# Computed Binder Changes at a Tryptophan-Bearing Helical Site

## The site and the starting design

The most distinctive residue of this site was a tryptophan in a loop near the start of the target chain. The target was a DUF3795 domain-containing protein from Thermotogae, and the binder was a 90-residue helical minibinder. All structures were modelled and all binding effects predicted from those models; nothing was measured.

Target sequence: MDWVSSLRGYCGIDCGECNAYKATVNKDNALKAKTAAKWNEQLGTNMKPEELTCLGCKSNVNIRYCSECHIKACNETKGTEICSDCDSYPCDQITDFLKHMPEVKALLDQLYDIRKRFSK

Starting binder sequence: SEEAIRREHAASIAELRRLRRRLVRLLERRARSRRNRRRERRKARRFARGLKETIERKRRAAEAHPSSAASRELRNEIDVLKYLIKRVRQ

In silico complex, binder last:
Amino acid sequence: MDWVSSLRGYCGIDCGECNAYKATVNKDNALKAKTAAKWNEQLGTNMKPEELTCLGCKSNVNIRYCSECHIKACNETKGTEICSDCDSYPCDQITDFLKHMPEVKALLDQLYDIRKRFSK
Amino acid sequence: SEEAIRREHAASIAELRRLRRRLVRLLERRARSRRNRRRERRKARRFARGLKETIERKRRAAEAHPSSAASRELRNEIDVLKYLIKRVRQ
């Protein structure tokens, strides 16, 4: 059973909690429009609601920001499913990426510690 | 409302971290004890069953208030427990 294959992103963030994902799977056009307006205000972008169609960063259907993500690119190059699976964890990239999300960093730290203990 | 969720989350975090450390230590001892594999597999199944019960309790608590930060952390802890179950069965 692949516990990590569903919606847990490469960086440890839960894509299933993202409003773009929720709006996509629930076919909720009102939520897509609301989310697009919110992101445009916060990020200074001009996204249309239909551009928020996303099934997670590990899927073939994701937003532009996923395709530009260095964490995703690194994992895909190494063939890992999450940064805690990398032998070099924790690296500066993931540490800086998650510096304002300590609960996600704590998750990765715990997964890494467990993996390290069972590698023997 | 949010305070009740926050209190449940805080108490749950401390208990879960203690349980996780205990479980990891017990599983490491099991890995070293080759001579009694059948007994150790039975212990592992019992621990996995207990972890599944803990997962279900945390899932219900997180679903009661799905948008809170405490609920996100509960879901993170559920994934740690699922990973522990995966490793125990290997």

In the starting model, binder helices 1 and 3 formed the interface. Tyr83 and Lys82 of helix 3 lay against the target's Trp3, while Asn76 and Asp79 engaged its Arg8. Arg75 paired with the target's Glu17. On helix 1, Arg20 met Gln110 and Ile114, and Leu27 met Phe118. Each trial below was compared with the parent, the best design up to that point.

## Trp3, Arg8 and Phe118

Trial 1 combined Lys86 to His with Arg87 to Leu, both on binder helix 3. Lys86 had rested on the target's Trp3 and Arg87 on its Phe118. Seemingly, the double variant's predicted affinity was higher than the parent's, and both changes were carried forward. His86 and Leu87 kept the same two partners. A likely reason is that an aromatic ring suited Trp3 and a hydrophobic side chain suited Phe118, although the two effects were not separated.

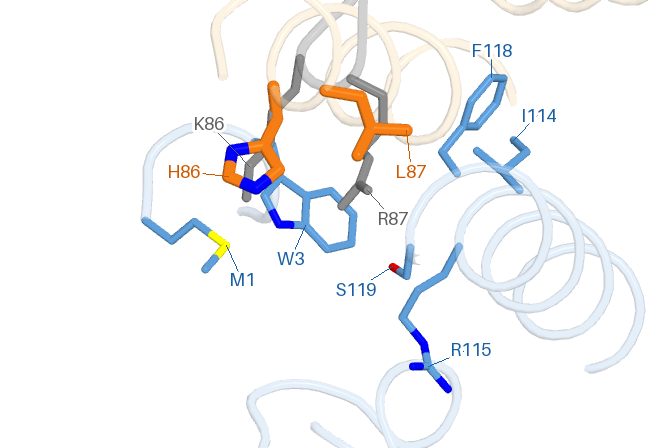
Arg87 to Leu and Lys86 to His near target residues Trp3 and Phe118, with old side chains gray, new ones orange and the target blue. Throughout, dashed lines are the polar contacts of just the one model drawn; the text follows the consensus of the predictions, so the two can differ.

Trial 2 combined Asn76 to Tyr with Asp79 to Phe, also on helix 3. Asn76 had hydrogen-bonded to the target's Arg8 and touched Leu107; Asp79 had formed a salt bridge with Arg8. Following these changes, the complex showed severely impaired predicted binding, and the parent stood. The model gave no trustworthy placement, so no new contacts could be read. Two bulky aromatic residues may have been too large for this spot.

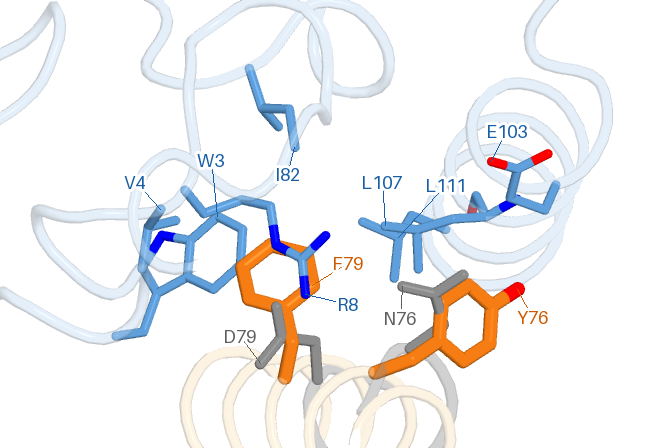
Asp79 to Phe and Asn76 to Tyr near target residues Arg8, Leu107 and Trp3.

Trial 3 combined Leu23 to Thr on helix 1 with Lys82 to Gly on helix 3. Leu23 had packed against the target's Phe118, and Lys82 against Trp3. Against the target, the variant was predicted to perform on par with the parent, which was retained. Thr23 made no lasting contact and Gly82 only grazed Trp3. Neighboring contacts probably compensated for the smaller side chains.

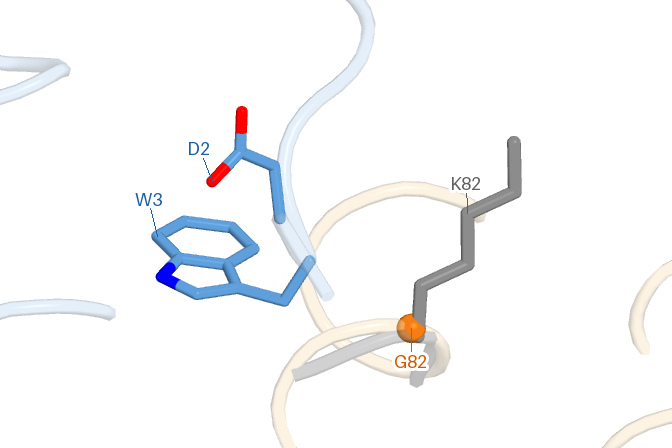
Lys82 to Gly near target residues Asp2 and Trp3.

## Arg8, Glu17 and Gln110

Trial 4 combined Asn76 to His with Val80 to Ile. Asn76 still held the target's Arg8 and Leu107, and Val80 lay against Gln110. The reading here was a probable loss in affinity, and a large one; neither change was kept. Once again the modelled complex was too uncertain to show what replaced the old contacts. Because Val to Ile is a modest hydrophobic enlargement, the loss of Asn76 was the likelier cause, but the pair was not separated.

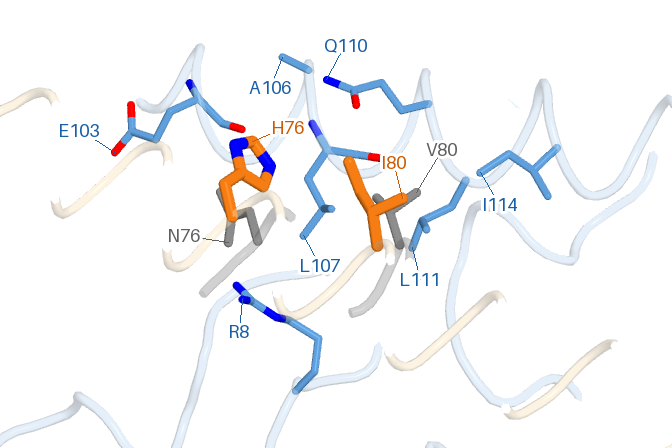
Asn76 to His and Val80 to Ile near target residues Arg8, Leu107 and Gln110.

Trial 5 combined Glu73 to Asn with Arg75 to Leu. Glu73 had made only marginal contact with the target's Glu103, whereas Arg75 had packed against Glu17 and formed a salt bridge with it. Given these changes, the variant was expected to equal the parent, which stayed in place. Asn73 remained marginal, and Leu75 still touched Glu17 without the charge pairing. That salt bridge apparently added little net binding.

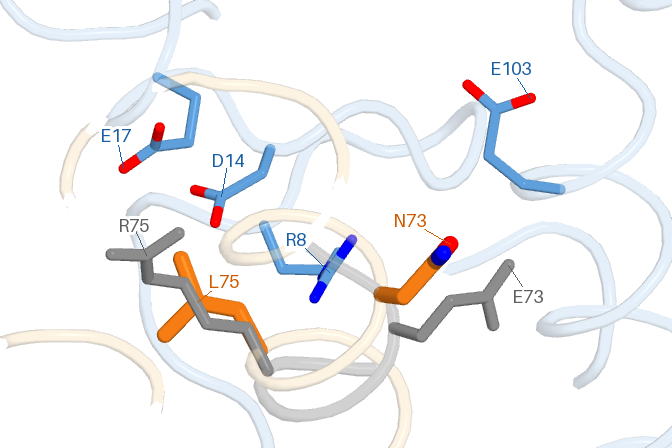
Arg75 to Leu and Glu73 to Asn near target residues Glu17, Glu103 and Arg8.

## Arg117, Phe118 and the helix 3 tyrosine

Trial 6 combined Val24 to Thr on helix 1 with Glu40 to Asn on helix 2. Val24 had packed against the target's Arg117 and Phe118; Glu40 had no steady contact. When both were introduced into the parent, predicted binding improved, and both were carried forward. Thr24 kept Phe118 but gave up Arg117, and Asn40 still touched nothing. The contacts did not explain the gain.

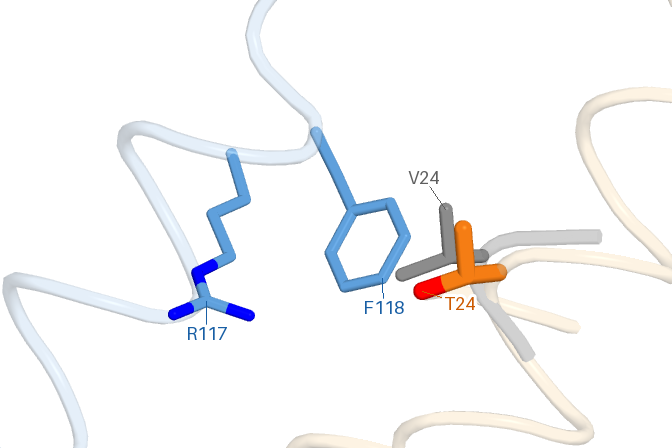
Val24 to Thr near target residues Arg117 and Phe118.

Trial 7 combined Leu23 to Asp with Tyr83 to Met. Leu23 had packed against the target's Phe118, while Tyr83 had covered Trp3, Leu111, Ile114 and Arg115. Seemingly, the variant's predicted affinity was far lower than the parent's, and the parent was retained. No reliable interface was modelled. A charge facing Phe118 and the loss of an aromatic ring beside Trp3 were both plausible causes.

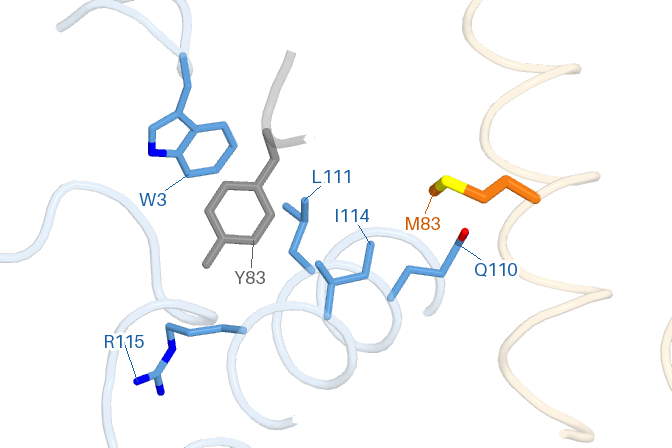
Tyr83 to Met, laid onto the earlier design's pose, near target residues Trp3, Leu111, Ile114 and Arg115.

Trial 8 combined Arg20 to Ala on helix 1 with Glu73 to Ile on helix 3. Arg20 had paired with the target's Asp113 and packed on Ile114, but also sat near the like-charged Arg117; Glu73 had only skimmed Glu103. Following these changes, the complex showed essentially unchanged predicted binding, and the parent stood. Ala20 kept Ile114, while Ile73 had no steady partner. Relief from the repulsion near Arg117 may have offset the lost salt bridge.

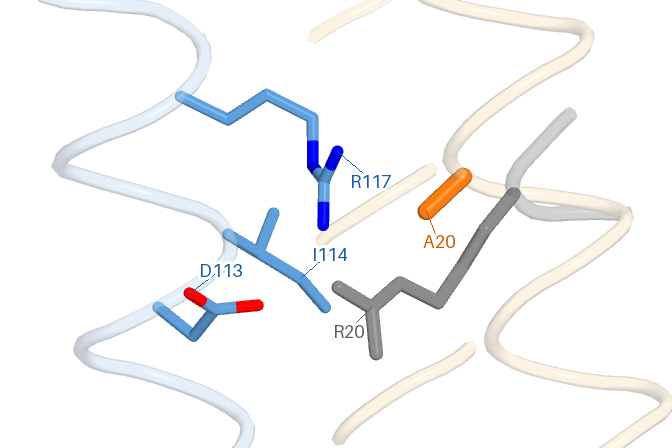
Arg20 to Ala near target residues Asp113, Ile114 and Arg117.

## Glu103, Ile114 and Arg8

Trial 9 combined Glu73 to Trp with Leu84 to Ala. Glu73 had barely met the target's Glu103, and Leu84 had packed on Ile114. Against the target, the variant was predicted to perform about as well as the parent, which was kept. Trp73 reached Glu103 and Ala106, while Ala84 scarcely met Ile114. Elsewhere, Arg20 moved its packing from Ile114 to Arg117, Leu27 also met Arg117, and Tyr83 hydrogen-bonded to Asp85. Gains and losses probably balanced.

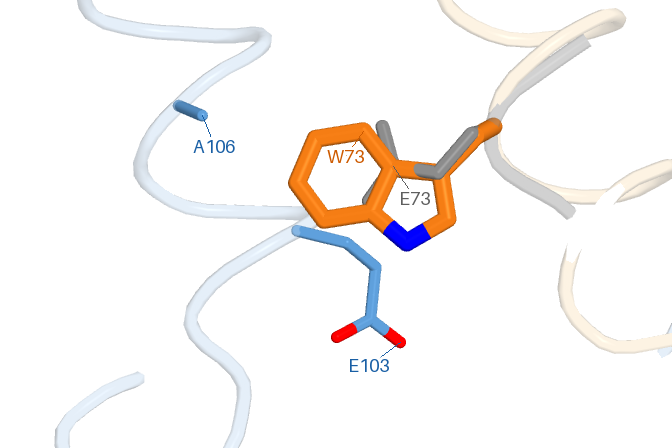
Glu73 to Trp near target residues Glu103 and Ala106.

Trial 10 combined Arg34 to Pro, in a binder loop, with Asp79 to Leu on helix 3. Arg34 had no steady target contact; Asp79 had held Arg8 through a salt bridge. The reading here was a probable gain in affinity, and both changes were carried forward. Leu79 packed against the target's Trp3, Arg8 and Leu107, although Asn76 lost a hydrogen bond to the backbone of Glu103. Hydrophobic contact with Trp3 and Leu107 probably helped, while any contribution from Pro34 remained unknown.

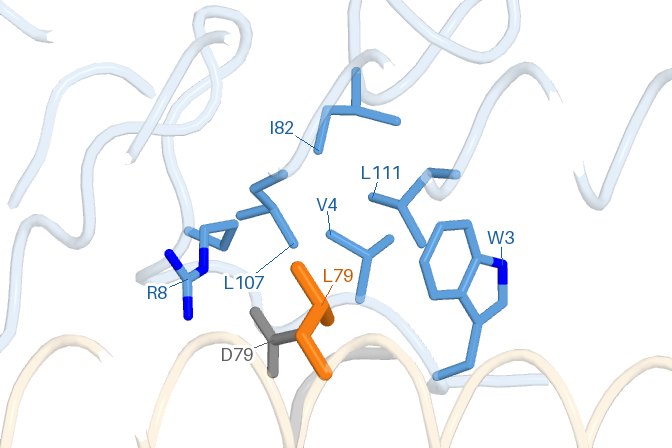
Asp79 to Leu near target residues Trp3, Arg8 and Leu107.

Trial 11 combined Asn76 to Gln with Tyr83 to Leu. Asn76 had bonded to the target's Arg8 and packed on Leu107; Tyr83 had spanned Trp3, Leu111, Ile114 and Arg115. Given these changes, the variant was expected to fall far short of the parent, which was retained. The predicted arrangement was too doubtful to interpret. Gln is longer than Asn, and Leu lacks Tyr's aromatic ring; either difference could have contributed.

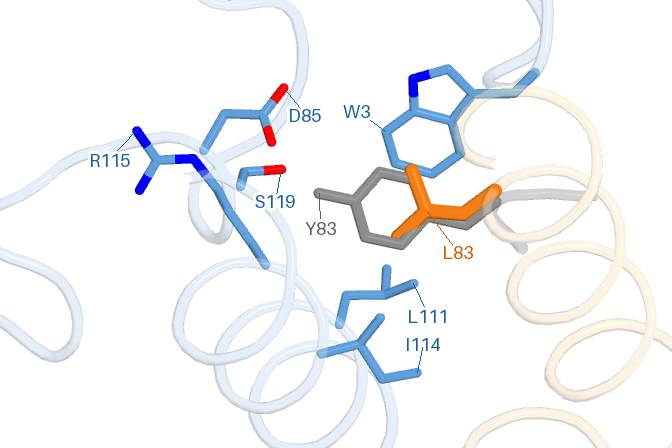
Tyr83 to Leu, laid onto the earlier design's pose, near target residues Trp3, Leu111, Ile114 and Arg115.

## The Phe118 end of the site

Trial 12 combined Leu16 to His on helix 1 with Leu87 to Gln on helix 3. Leu16 had brushed the target's Gln110, and Leu87 had packed on Phe118. When both were introduced into the parent, predicted binding was greatly weakened, and neither was kept. His16 lost its slight contact, while Gln87 touched Ile114 and Phe118. Val80 gained Gln110 and Tyr83 gained a hydrogen bond to Asp85, but Arg20 lost both Asp113 and Ile114. Polar Gln may have suited Phe118 poorly, though the contacts did not settle it.

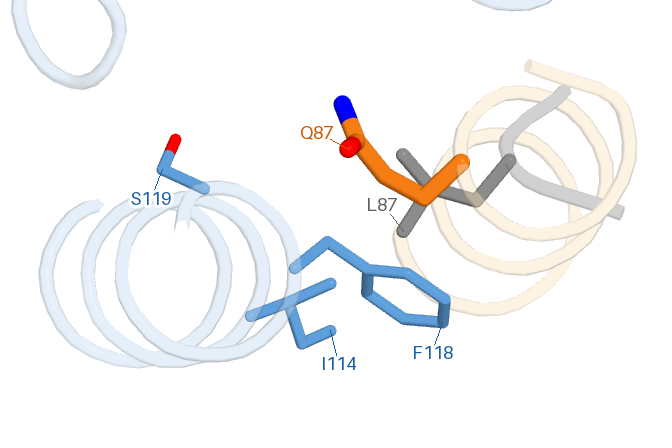
Leu87 to Gln near target residues Ile114 and Phe118.

Trial 13 combined Leu23 to Glu with Leu84 to Ala. Leu23 had packed on the target's Phe118, and Leu84 on Ile114. Seemingly, the variant's predicted affinity was far lower than the parent's, so the parent stood. Glu23 kept Phe118 and gained a salt bridge with Arg117, while Ala84 made only faint contacts. Arg20's backbone and Thr24 each gained a hydrogen bond to Arg117, and Val80 met Gln110, but Arg75 no longer packed on Glu17. Placing a charge beside Phe118 may have outweighed the new pairing.

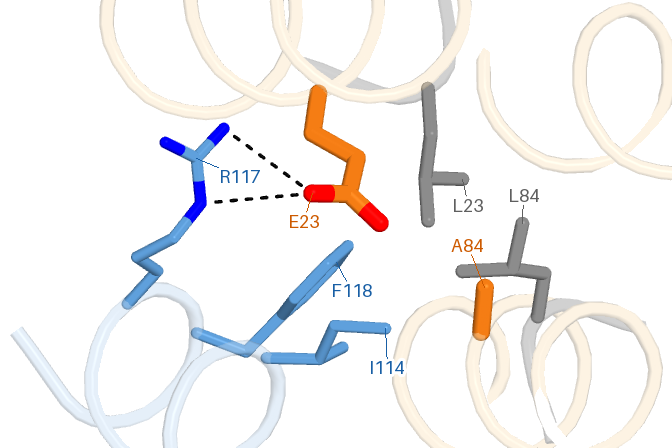
Leu23 to Glu and Leu84 to Ala near target residues Ile114, Arg117 and Phe118.

## Trp3 and its surroundings

Trial 14 combined Leu79 to Asp with His86 to Arg. Leu79 had packed on the target's Trp3, Arg8 and Leu107, and His86 on Trp3. Following these changes, the complex showed severely impaired predicted binding, and the parent was retained. Asp79 recovered the Arg8 salt bridge but not the hydrophobic contacts; Arg86 still met Trp3. The lost packing at position 79 was a probable contributor, not an isolated cause.

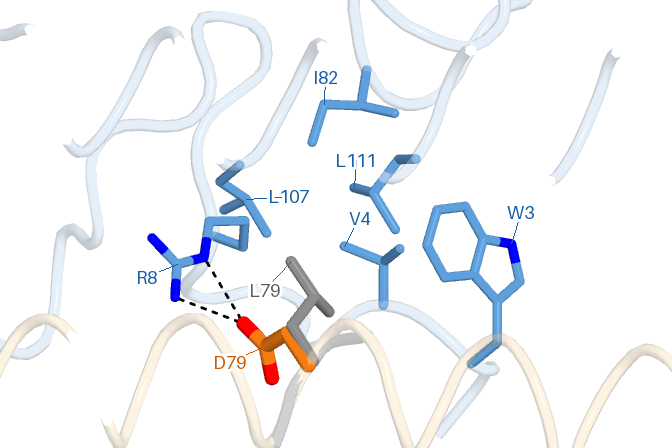
Leu79 to Asp near target residues Trp3, Arg8 and Leu107.

Trial 15 combined Leu84 to Phe with His86 to Arg. Leu84 had packed on the target's Ile114, and His86 on Trp3. Against the target, the variant was predicted to perform far worse than the parent, which stayed in place. Yet Phe84 kept Ile114, and Arg86 kept Trp3 while adding a salt bridge with Asp85. Arg75 also gained one with Asp14, and Arg20 lost Ile114. These contacts did not account for so large a drop.

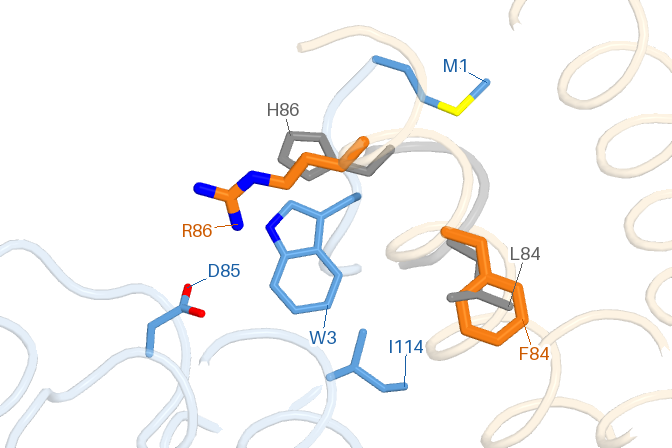
His86 to Arg and Leu84 to Phe near target residues Trp3, Asp85 and Ile114.

Trial 16 combined Leu27 to Lys on helix 1 with Lys82 to Arg on helix 3. Leu27 had packed on the target's Phe118, and Lys82 on Trp3. The reading here was probably no real difference in affinity, and the parent was kept. Lys27 hardly met Phe118, whereas Arg82 stayed on Trp3 and hydrogen-bonded to the backbone of Asp2 and Trp3. The new bonds may have offset the weakened hydrophobic contact.

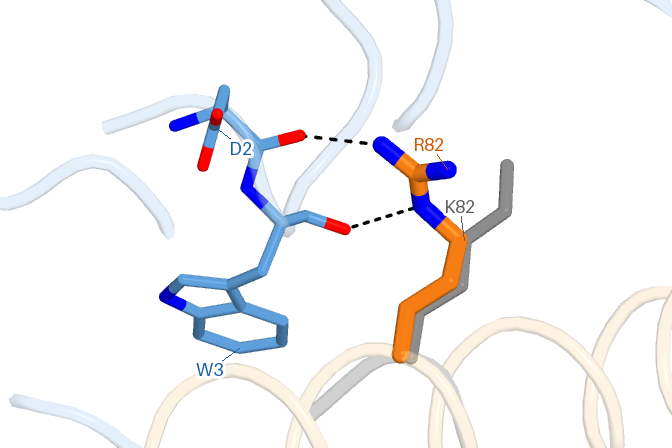
Lys82 to Arg near target residues Asp2 and Trp3.

## Asp113 and Arg117

Trial 17 combined Leu16 to Trp with Arg20 to Glu, both on helix 1. Leu16 had only brushed the target's Gln110; Arg20 had paired with Asp113, packed on Ile114 and sat near Arg117. Given these changes, the variant was expected to equal the parent, which was retained. Trp16 packed on Ile114. Glu20 packed on Arg117 and Phe118 and paired with Arg117, but lay near like-charged Asp113. Val80 gained Gln110, while Leu87 lost Phe118. Opposing charge effects probably canceled.

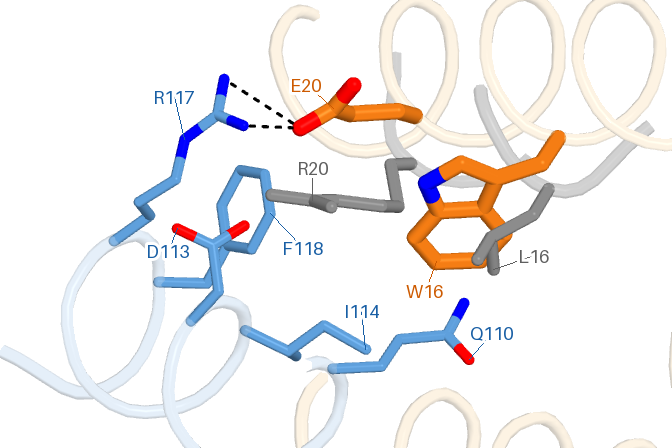
Arg20 to Glu and Leu16 to Trp near target residues Asp113, Ile114, Arg117 and Phe118.

## The best design

The best design was the parent established in trial 10. It carried Lys86 to His, Arg87 to Leu, Val24 to Thr, Glu40 to Asn, Arg34 to Pro and Asp79 to Leu, and was predicted to bind far better than the starting design.

Final binder sequence: SEEAIRREHAASIAELRRLRRRLTRLLERRARSPRNRRRNRRKARRFARGLKETIERKRRAAEAHPSSAASRELRNEILVLKYLIHLVRQ

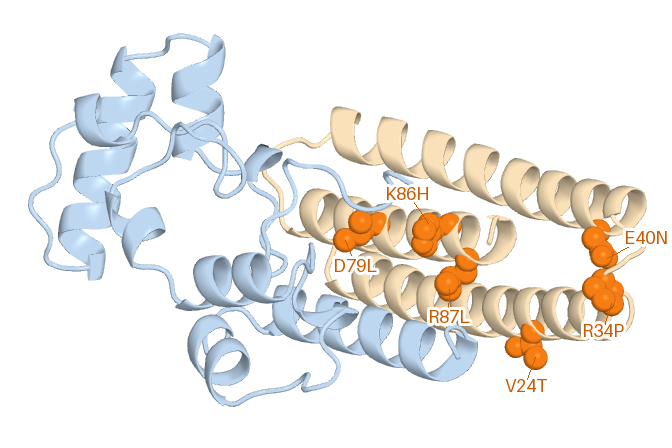
The whole final complex, with the target pale blue, the binder pale orange and the side chains that differ from the start shown as orange spheres.

## What this target wants from a binder

The predictions favored a helix 3 that set hydrophobic and aromatic side chains against the target's Trp3, Leu107, Ile114 and Phe118. Leu79 was preferred to Asp, and Leu87 to Arg, though each gain came with a second change. Tyr83 looked worth keeping: Met and Leu there both accompanied large predicted losses. So did Tyr, His and Gln at position 76, which favored Asn beside Arg8 and Leu107. Every one of these losses involved a paired change.

At position 86, His appeared in a better design, while Arg appeared in two much worse ones for reasons the contacts left open. At position 23, Thr was tolerated, but designs with Asp or Glu fared far worse, so a negative charge near Phe118 is best avoided.

Other positions were forgiving. Changes at Arg20, Leu27, Glu73, Arg75 and Lys82 left predicted binding about the same, even when salt bridges or packing were lost. The predictions therefore favored protecting Asn76, Leu79 and Tyr83 first, and not counting on an added salt bridge to make up for poor packing.